User: The target is a bacterial cupin domain-containing protein.

Target sequence: MKYTHLNQQPTTKVSHNSAIDKQTMISSGQIDNLVYFSKACFPPGEIAAGHTHHDMTEVFFIDSGNGEFAINKQIIELTAGSCITIEPGDWHELRNTGDKPLKVTYFGLLTPVNC

Starting nanobody, numbered sequentially along the chain: QVQLVETGGGLVQAGGSLRLSCAASGNISSDYVMGWFRQAPGKQRELVAAIYSEDLKLYADSVKGRFTISRDNTKGSVYLQMNSLKPEDTAVYYCAADSDHGLLGEPDYWGRGTQVTVSS

None of these binders has been made or tested; their structures and binding effects are all computed.

Does Y59A, in the binder's CDR2, make association with the target less stable?

Model: No, predicted stability is about the same. Neither version has a reliably modelled position on the target, so the missing aromatic ring cannot be tied to any contact. The starting design remains the current lead.

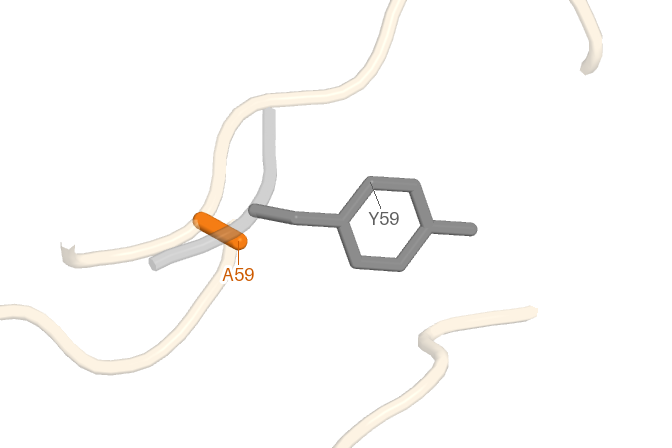
Y59A, with no target residue close enough to draw; close-ups show the old side chain in gray, the new in orange and target residues in blue. Throughout, dashed lines are the polar contacts of just the one model drawn; the text counts only contacts that most of the models share.

User: Will Y52F let the binder engage the target more strongly?

Model: No, engagement is predicted to be weaker. This CDR2 swap keeps the ring but removes its hydrogen-bonding hydroxyl. Placement is uncertain before and after, so no particular bond can be blamed. Tyr52 stays.

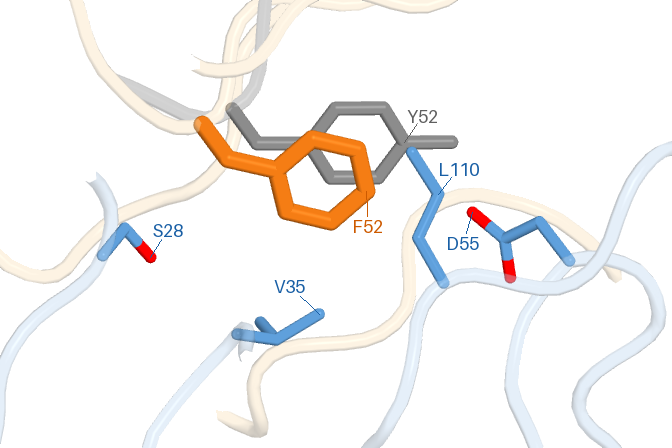
Y52F with target Ser28, Val35, Asp55 and Leu110.

User: If S53L were made, would binding suffer?

Model: Yes, modelled binding suffers. A small polar CDR2 residue becomes bulky and hydrophobic, which could cost a hydrogen bond or cause crowding, though the docking is too uncertain to say. Ser53 stays.

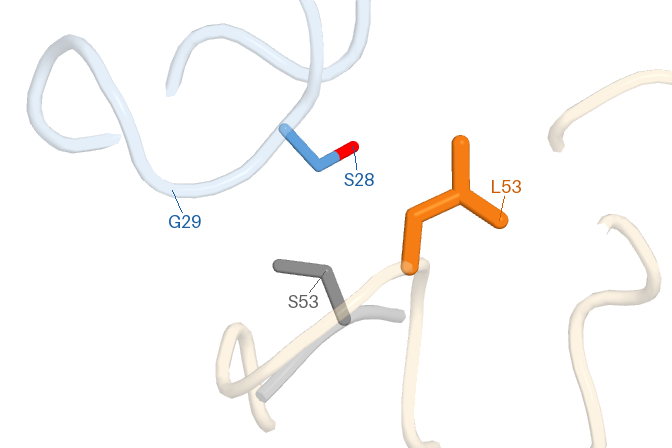
S53L with target Ser28 and Gly29.

User: Does L56I leave affinity intact?

Model: No, predicted affinity drops. Isoleucine is as large as leucine but branches nearer the backbone, so shape may matter at this CDR2 position. There is still no dependable arrangement to check that against, and Leu56 is retained.

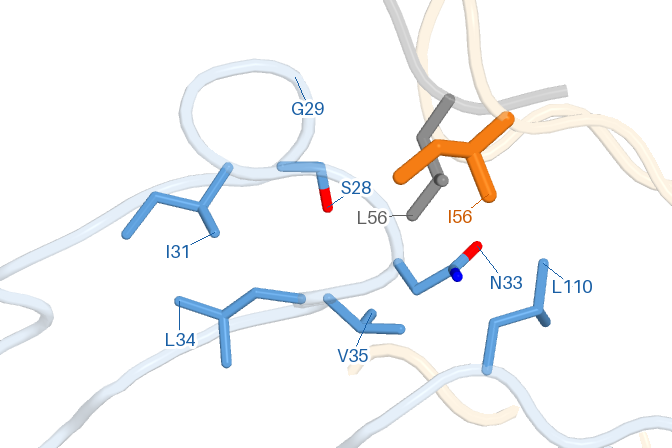
L56I with nearby target residues, including Asn33, Val35 and Leu110.

User: Does the S99G candidate gain or lose affinity compared with the current lead?

Model: It gains predicted affinity. The binder now has a credible placement, with Gly99 in CDR3 lightly brushing target Ser15 and Lys22. Such faint contacts explain little; glycine's flexibility may instead help the loop settle against the target. This candidate becomes the current lead.

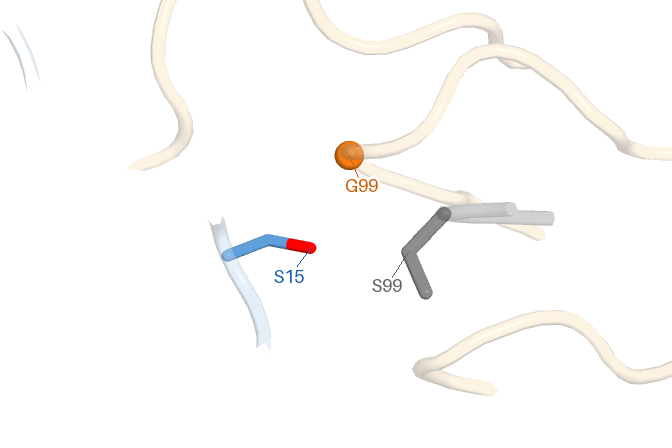
S99G with target Ser15.

User: Would you expect D55K together with K57T to loosen the binder's hold?

Model: No, the hold is expected to tighten. In CDR2, binder Asp55 rested against target Gly29, which Lys55 only grazes. Binder Lys57 had no consistent partner, while Thr57 just reaches target Leu110. Removing a negative charge and shifting a positive one might help, but the contacts offer no clear reason, and neither swap can be credited alone. Both carry forward.

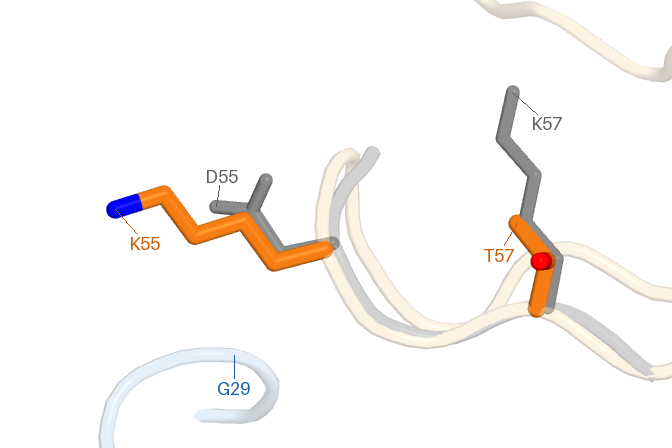
D55K and K57T with target Gly29.

User: Does D31T make the association less stable?

Model: No, computed stability hardly changes. Asp31 in CDR1 only skims target Lys22, and Thr31 has no lasting contact. Binder Leu58 also loses its contact with target Cys115. Neither interaction appears to matter much, and the current lead is unchanged.

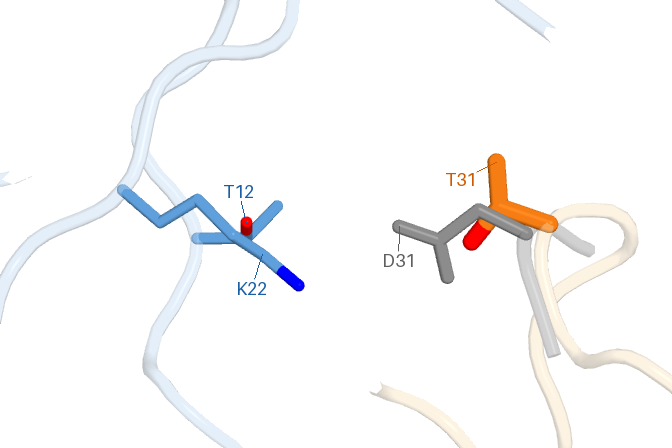
D31T with target Thr12 and Lys22.

User: Will H101F, G102H and L104E together let the binder engage more strongly?

Model: Yes, stronger engagement is predicted. In CDR3, His101 and Gly102 made only glancing contact with target Asp55 and Met56. Now Phe101 lies against target Val35 and Tyr36, a natural setting for a hydrophobic ring. His102 nestles among target His51, His53 and Met56 and hydrogen-bonds to Glu58.

Binder Leu104 leaned on target His54 and Asp55. Glu104 meets target His53 and His54, hydrogen-bonding to the latter's side chain and backbone, although it brings a like charge near Asp55. Binder Asp98 also gains a bond to target His16. The richer contacts plausibly explain the gain, but no swap is isolated. All three enter the current lead.

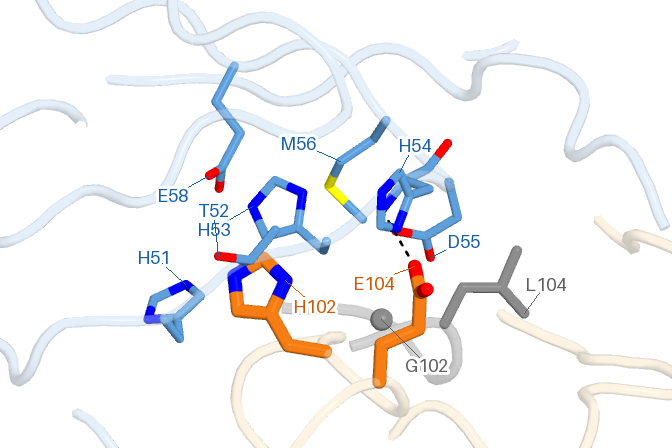
L104E and G102H with target residues including His51, His53, His54, Asp55, Met56 and Glu58.

User: If Y52F and G99N were made together, would binding suffer?

Model: Yes, binding is predicted to suffer. Binder Tyr52 sits against target Val35 and Leu110 and hydrogen-bonds to target Asp55. Phe52 keeps the hydrophobic contacts and adds target Met56, but cannot make that bond. Asn99 preserves Gly99's backbone bond to target Lys22, while bonds around target Ser15 and His16 are reshuffled or lost. Since Y52F also hurt alone, the missing hydroxyl is a reasonable suspect, though Asn99 may contribute. Neither is kept.

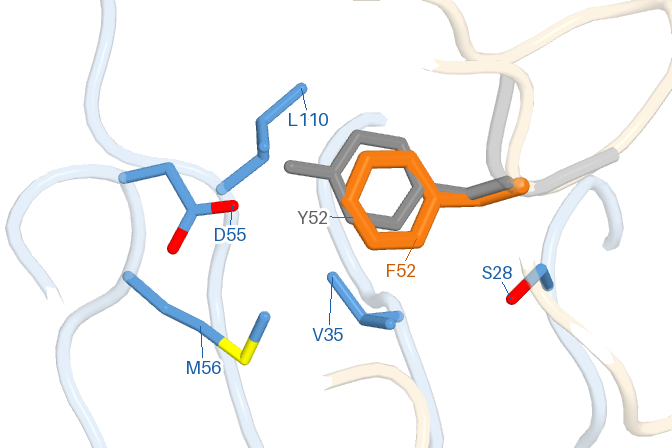
Y52F with target Ser28, Val35, Asp55, Met56 and Leu110.

User: Does combining S53P, E104V and D108E leave affinity intact?

Model: No, modelled affinity falls. Binder Ser53 hydrogen-bonds to the backbone of target Ser28, whereas proline has no hydroxyl and scarcely reaches it. Val104 removes the charge repulsion with target Asp55 and has a backbone bond to His54, but gives up Glu104's side-chain bonding. Glu108 in CDR3 keeps Asp108's bond to target Ser15 and adds contact with His16. The lost polar contacts may outweigh the gains, but the swaps cannot be separated, and all are dropped.

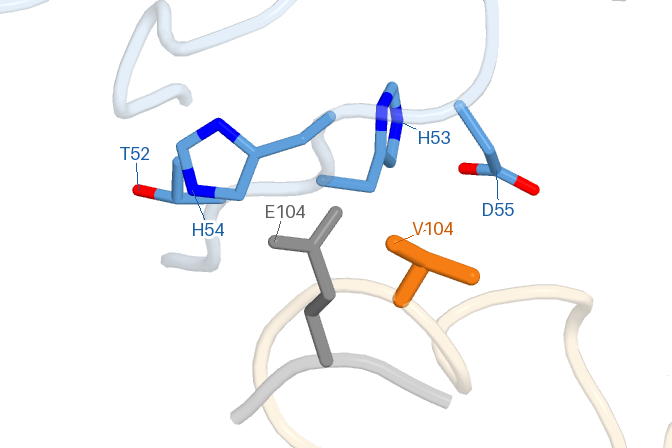
E104V with target Thr52, His53, His54 and Asp55.

User: Does the V33A candidate gain or lose affinity against the current lead?

Model: It gains affinity in the predictions. Neither valine nor alanine at this CDR1 position has a steady target contact, so the effect looks indirect. Binder Phe101 now reaches target Ser28, and His102 adds hydrogen bonds to target Tyr36 and His51, although Glu104 loses one to His54. The smaller side chain may give CDR3 room to seat better. Ala33 joins the current lead.

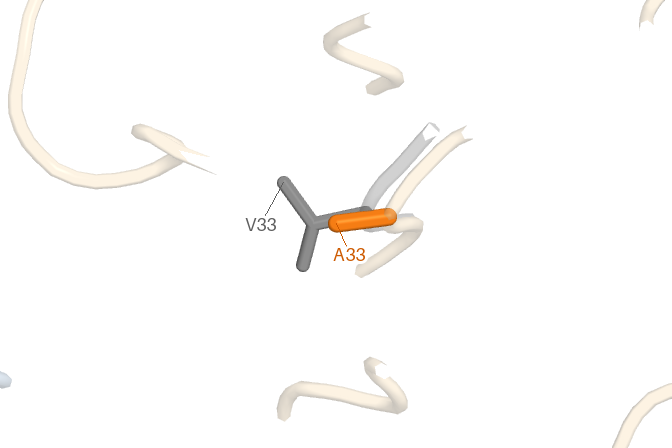
V33A, with no target residue near enough to draw.

User: Would you expect L103I to loosen the hold?

Model: No, the predicted hold tightens. This CDR3 residue makes no persistent target contact in either form. Next door, Glu104 regains its bond to target His54 and loses one to the backbone of target Asp55, which binder Leu58 also eases away from. Isoleucine's branching may favor a better loop shape, though these small shifts do not establish that. Ile103 is carried forward.

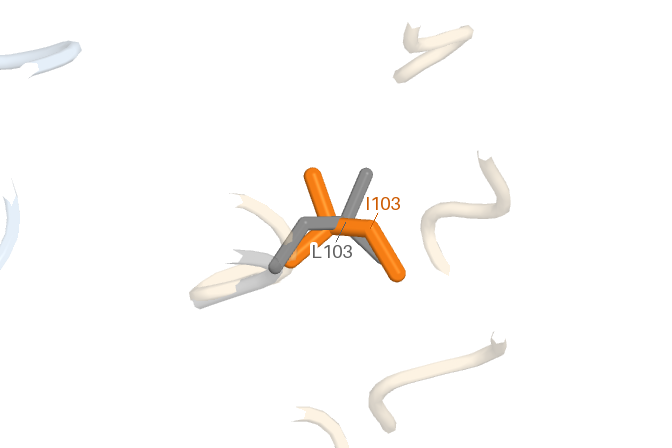
L103I, with no target residue within drawing range.

User: Do L58I, G99E and F101W together make the association less stable?

Model: Yes, it is predicted to be far less stable. Ile58 in CDR2 meets target Leu110 more firmly than Leu58 did, but Glu99 lacks Gly99's backbone bond to target Lys22. Trp101 keeps Phe101's contacts with target Val35 and Tyr36 while trading Ser28 for Thr24. Binder Ser53 and His102 lose their bonds to target Ser28 and Tyr36, respectively. The larger CDR3 side chains may disturb the fit, but no single swap can be blamed. None is adopted.

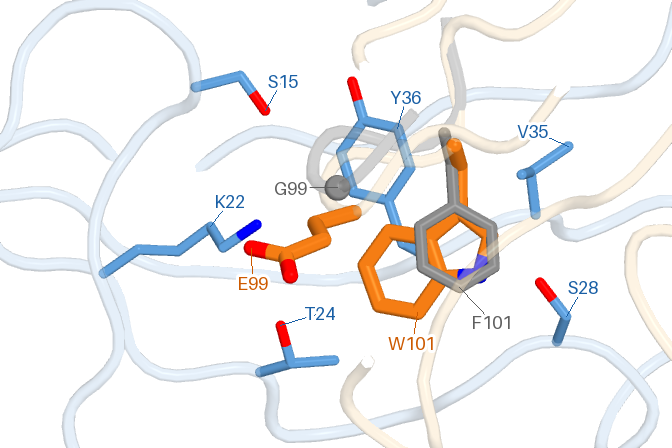
F101W and G99E with target Ser15, Lys22, Thr24, Ser28, Val35 and Tyr36.

User: Will D98A let the binder engage more strongly?

Model: No, computed engagement is about as strong. Asp98 in CDR3 is by now only loosely touching target Ser15 and His16, and alanine has no steady partner. Binder Asp31 gains a salt bridge to target Lys22, while Gly99 and His102 lose their bonds to target Lys22 and Tyr36. These and other shifts seem to balance out. The current lead keeps Asp98.

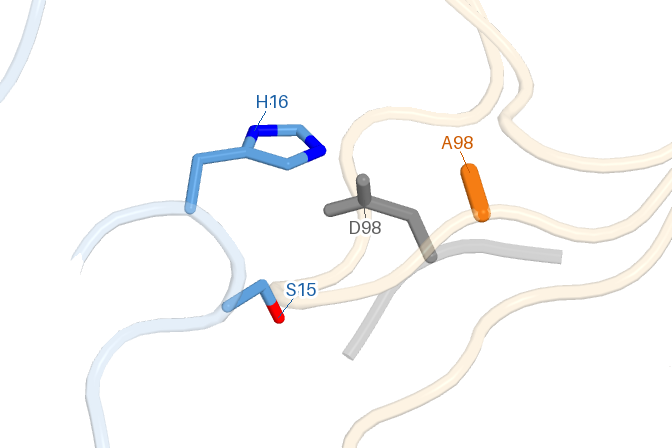
D98A with target Ser15 and His16.

User: If D100S were made, would binding suffer?

Model: Yes, predicted binding suffers badly. Asp100 in CDR3 lies against target Val14 and Ser15, hydrogen-bonds to Ser15's side chain and backbone, and forms a salt bridge with Lys22. Serine retains only the Ser15 contact and the bond to its backbone. This suggests that the site needs a carboxylate able to serve both the serine and the lysine. Asp100 stays.

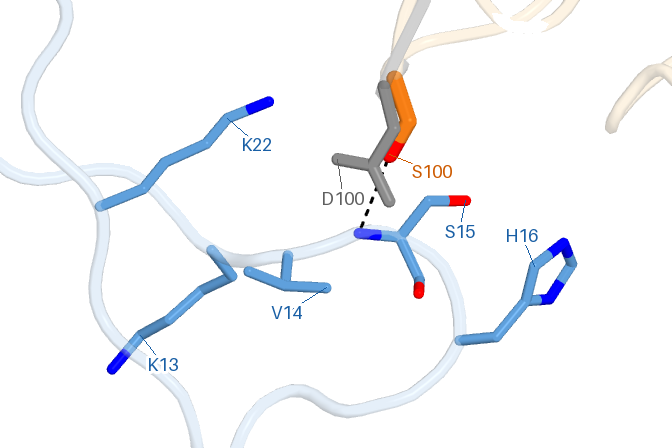
D100S with target Lys13, Val14, Ser15, His16 and Lys22.

User: Does H102I leave affinity intact?

Model: No, affinity is expected to drop. Binder His102 hydrogen-bonds to target Tyr36, His51 and Glu58 while touching His53 and Met56. Isoleucine keeps only the His53 contact, and binder Ser53 loses its bond to target Ser28. Hydrophobic bulk seems a poor substitute for a ring that can donate and accept hydrogen bonds. His102 is retained.

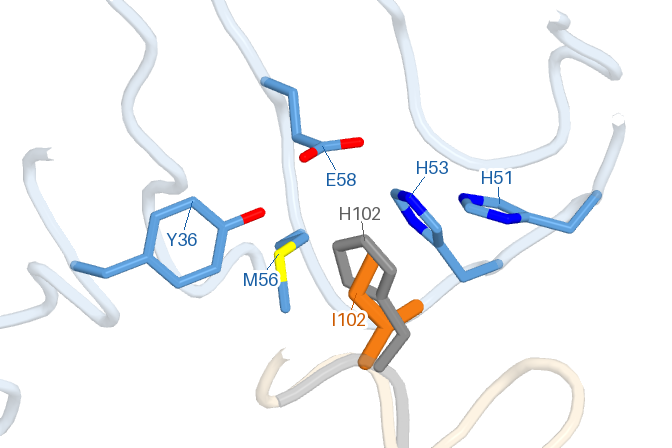
H102I with target Tyr36, His51, His53, Met56 and Glu58.

User: Does the D108K candidate gain or lose affinity against the current lead?

Model: It loses a great deal of predicted affinity. Binder Asp108 hydrogen-bonds to target Ser15 and His16, whereas lysine bonds only to the Ser15 backbone. Binder Asp100 also loses a bond to Ser15, and His102 loses contacts with target Tyr36 and His53. Replacing a short acceptor with a long, positive donor appears to unsettle much of CDR3. Asp108 stays.

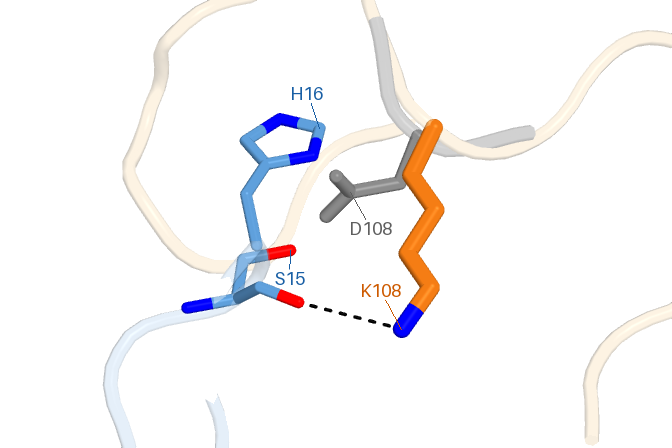
D108K with target Ser15 and His16.

User: Which design is best overall, and what does this target want from a binder?

Model: The best is the lead established by L103I, carrying V33A, D55K, K57T, S99G, H101F, G102H, L103I and L104E. It is predicted to bind far better than the starting design, with a confidently modelled interface.

Final sequence: QVQLVETGGGLVQAGGSLRLSCAASGNISSDYAMGWFRQAPGKQRELVAAIYSEKLTLYADSVKGRFTISRDNTKGSVYLQMNSLKPEDTAVYYCAADGDFHIEGEPDYWGRGTQVTVSS

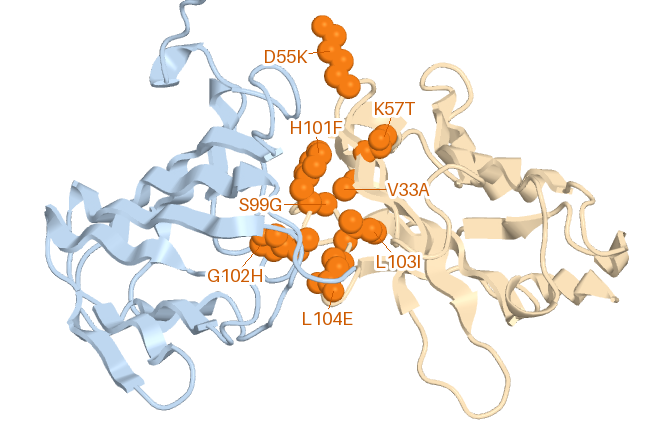
The final complex, with the target pale blue, the binder pale orange and side chains that differ from the start as orange spheres.

The predictions favor a polar CDR3 anchor, with acidic Asp100 and Asp108 engaging target Ser15, His16 and Lys22, and His102 bonding to target Tyr36, His51 and Glu58. Binder Phe101 covers target Val35 and Tyr36, and Glu104 bonds to target His54, though their individual worth is unresolved.

In CDR2, they favor Tyr52 with its hydroxyl toward target Asp55, small polar Ser53 beside target Ser28, and Leu56 against target Asn33, Val35 and Leu110. Glycine at binder position 99, alanine at 33 and isoleucine at 103 seem to help by shaping the loops.

The clearest things to avoid are giving up the acid at binder position 100 and reversing the charge at 108. The predictions also disfavor isoleucine at 102 or 56, leucine at 53 and removing Tyr52's hydroxyl. Larger side chains at 99 and 101 deserve caution, although the evidence against them comes mainly from combined swaps.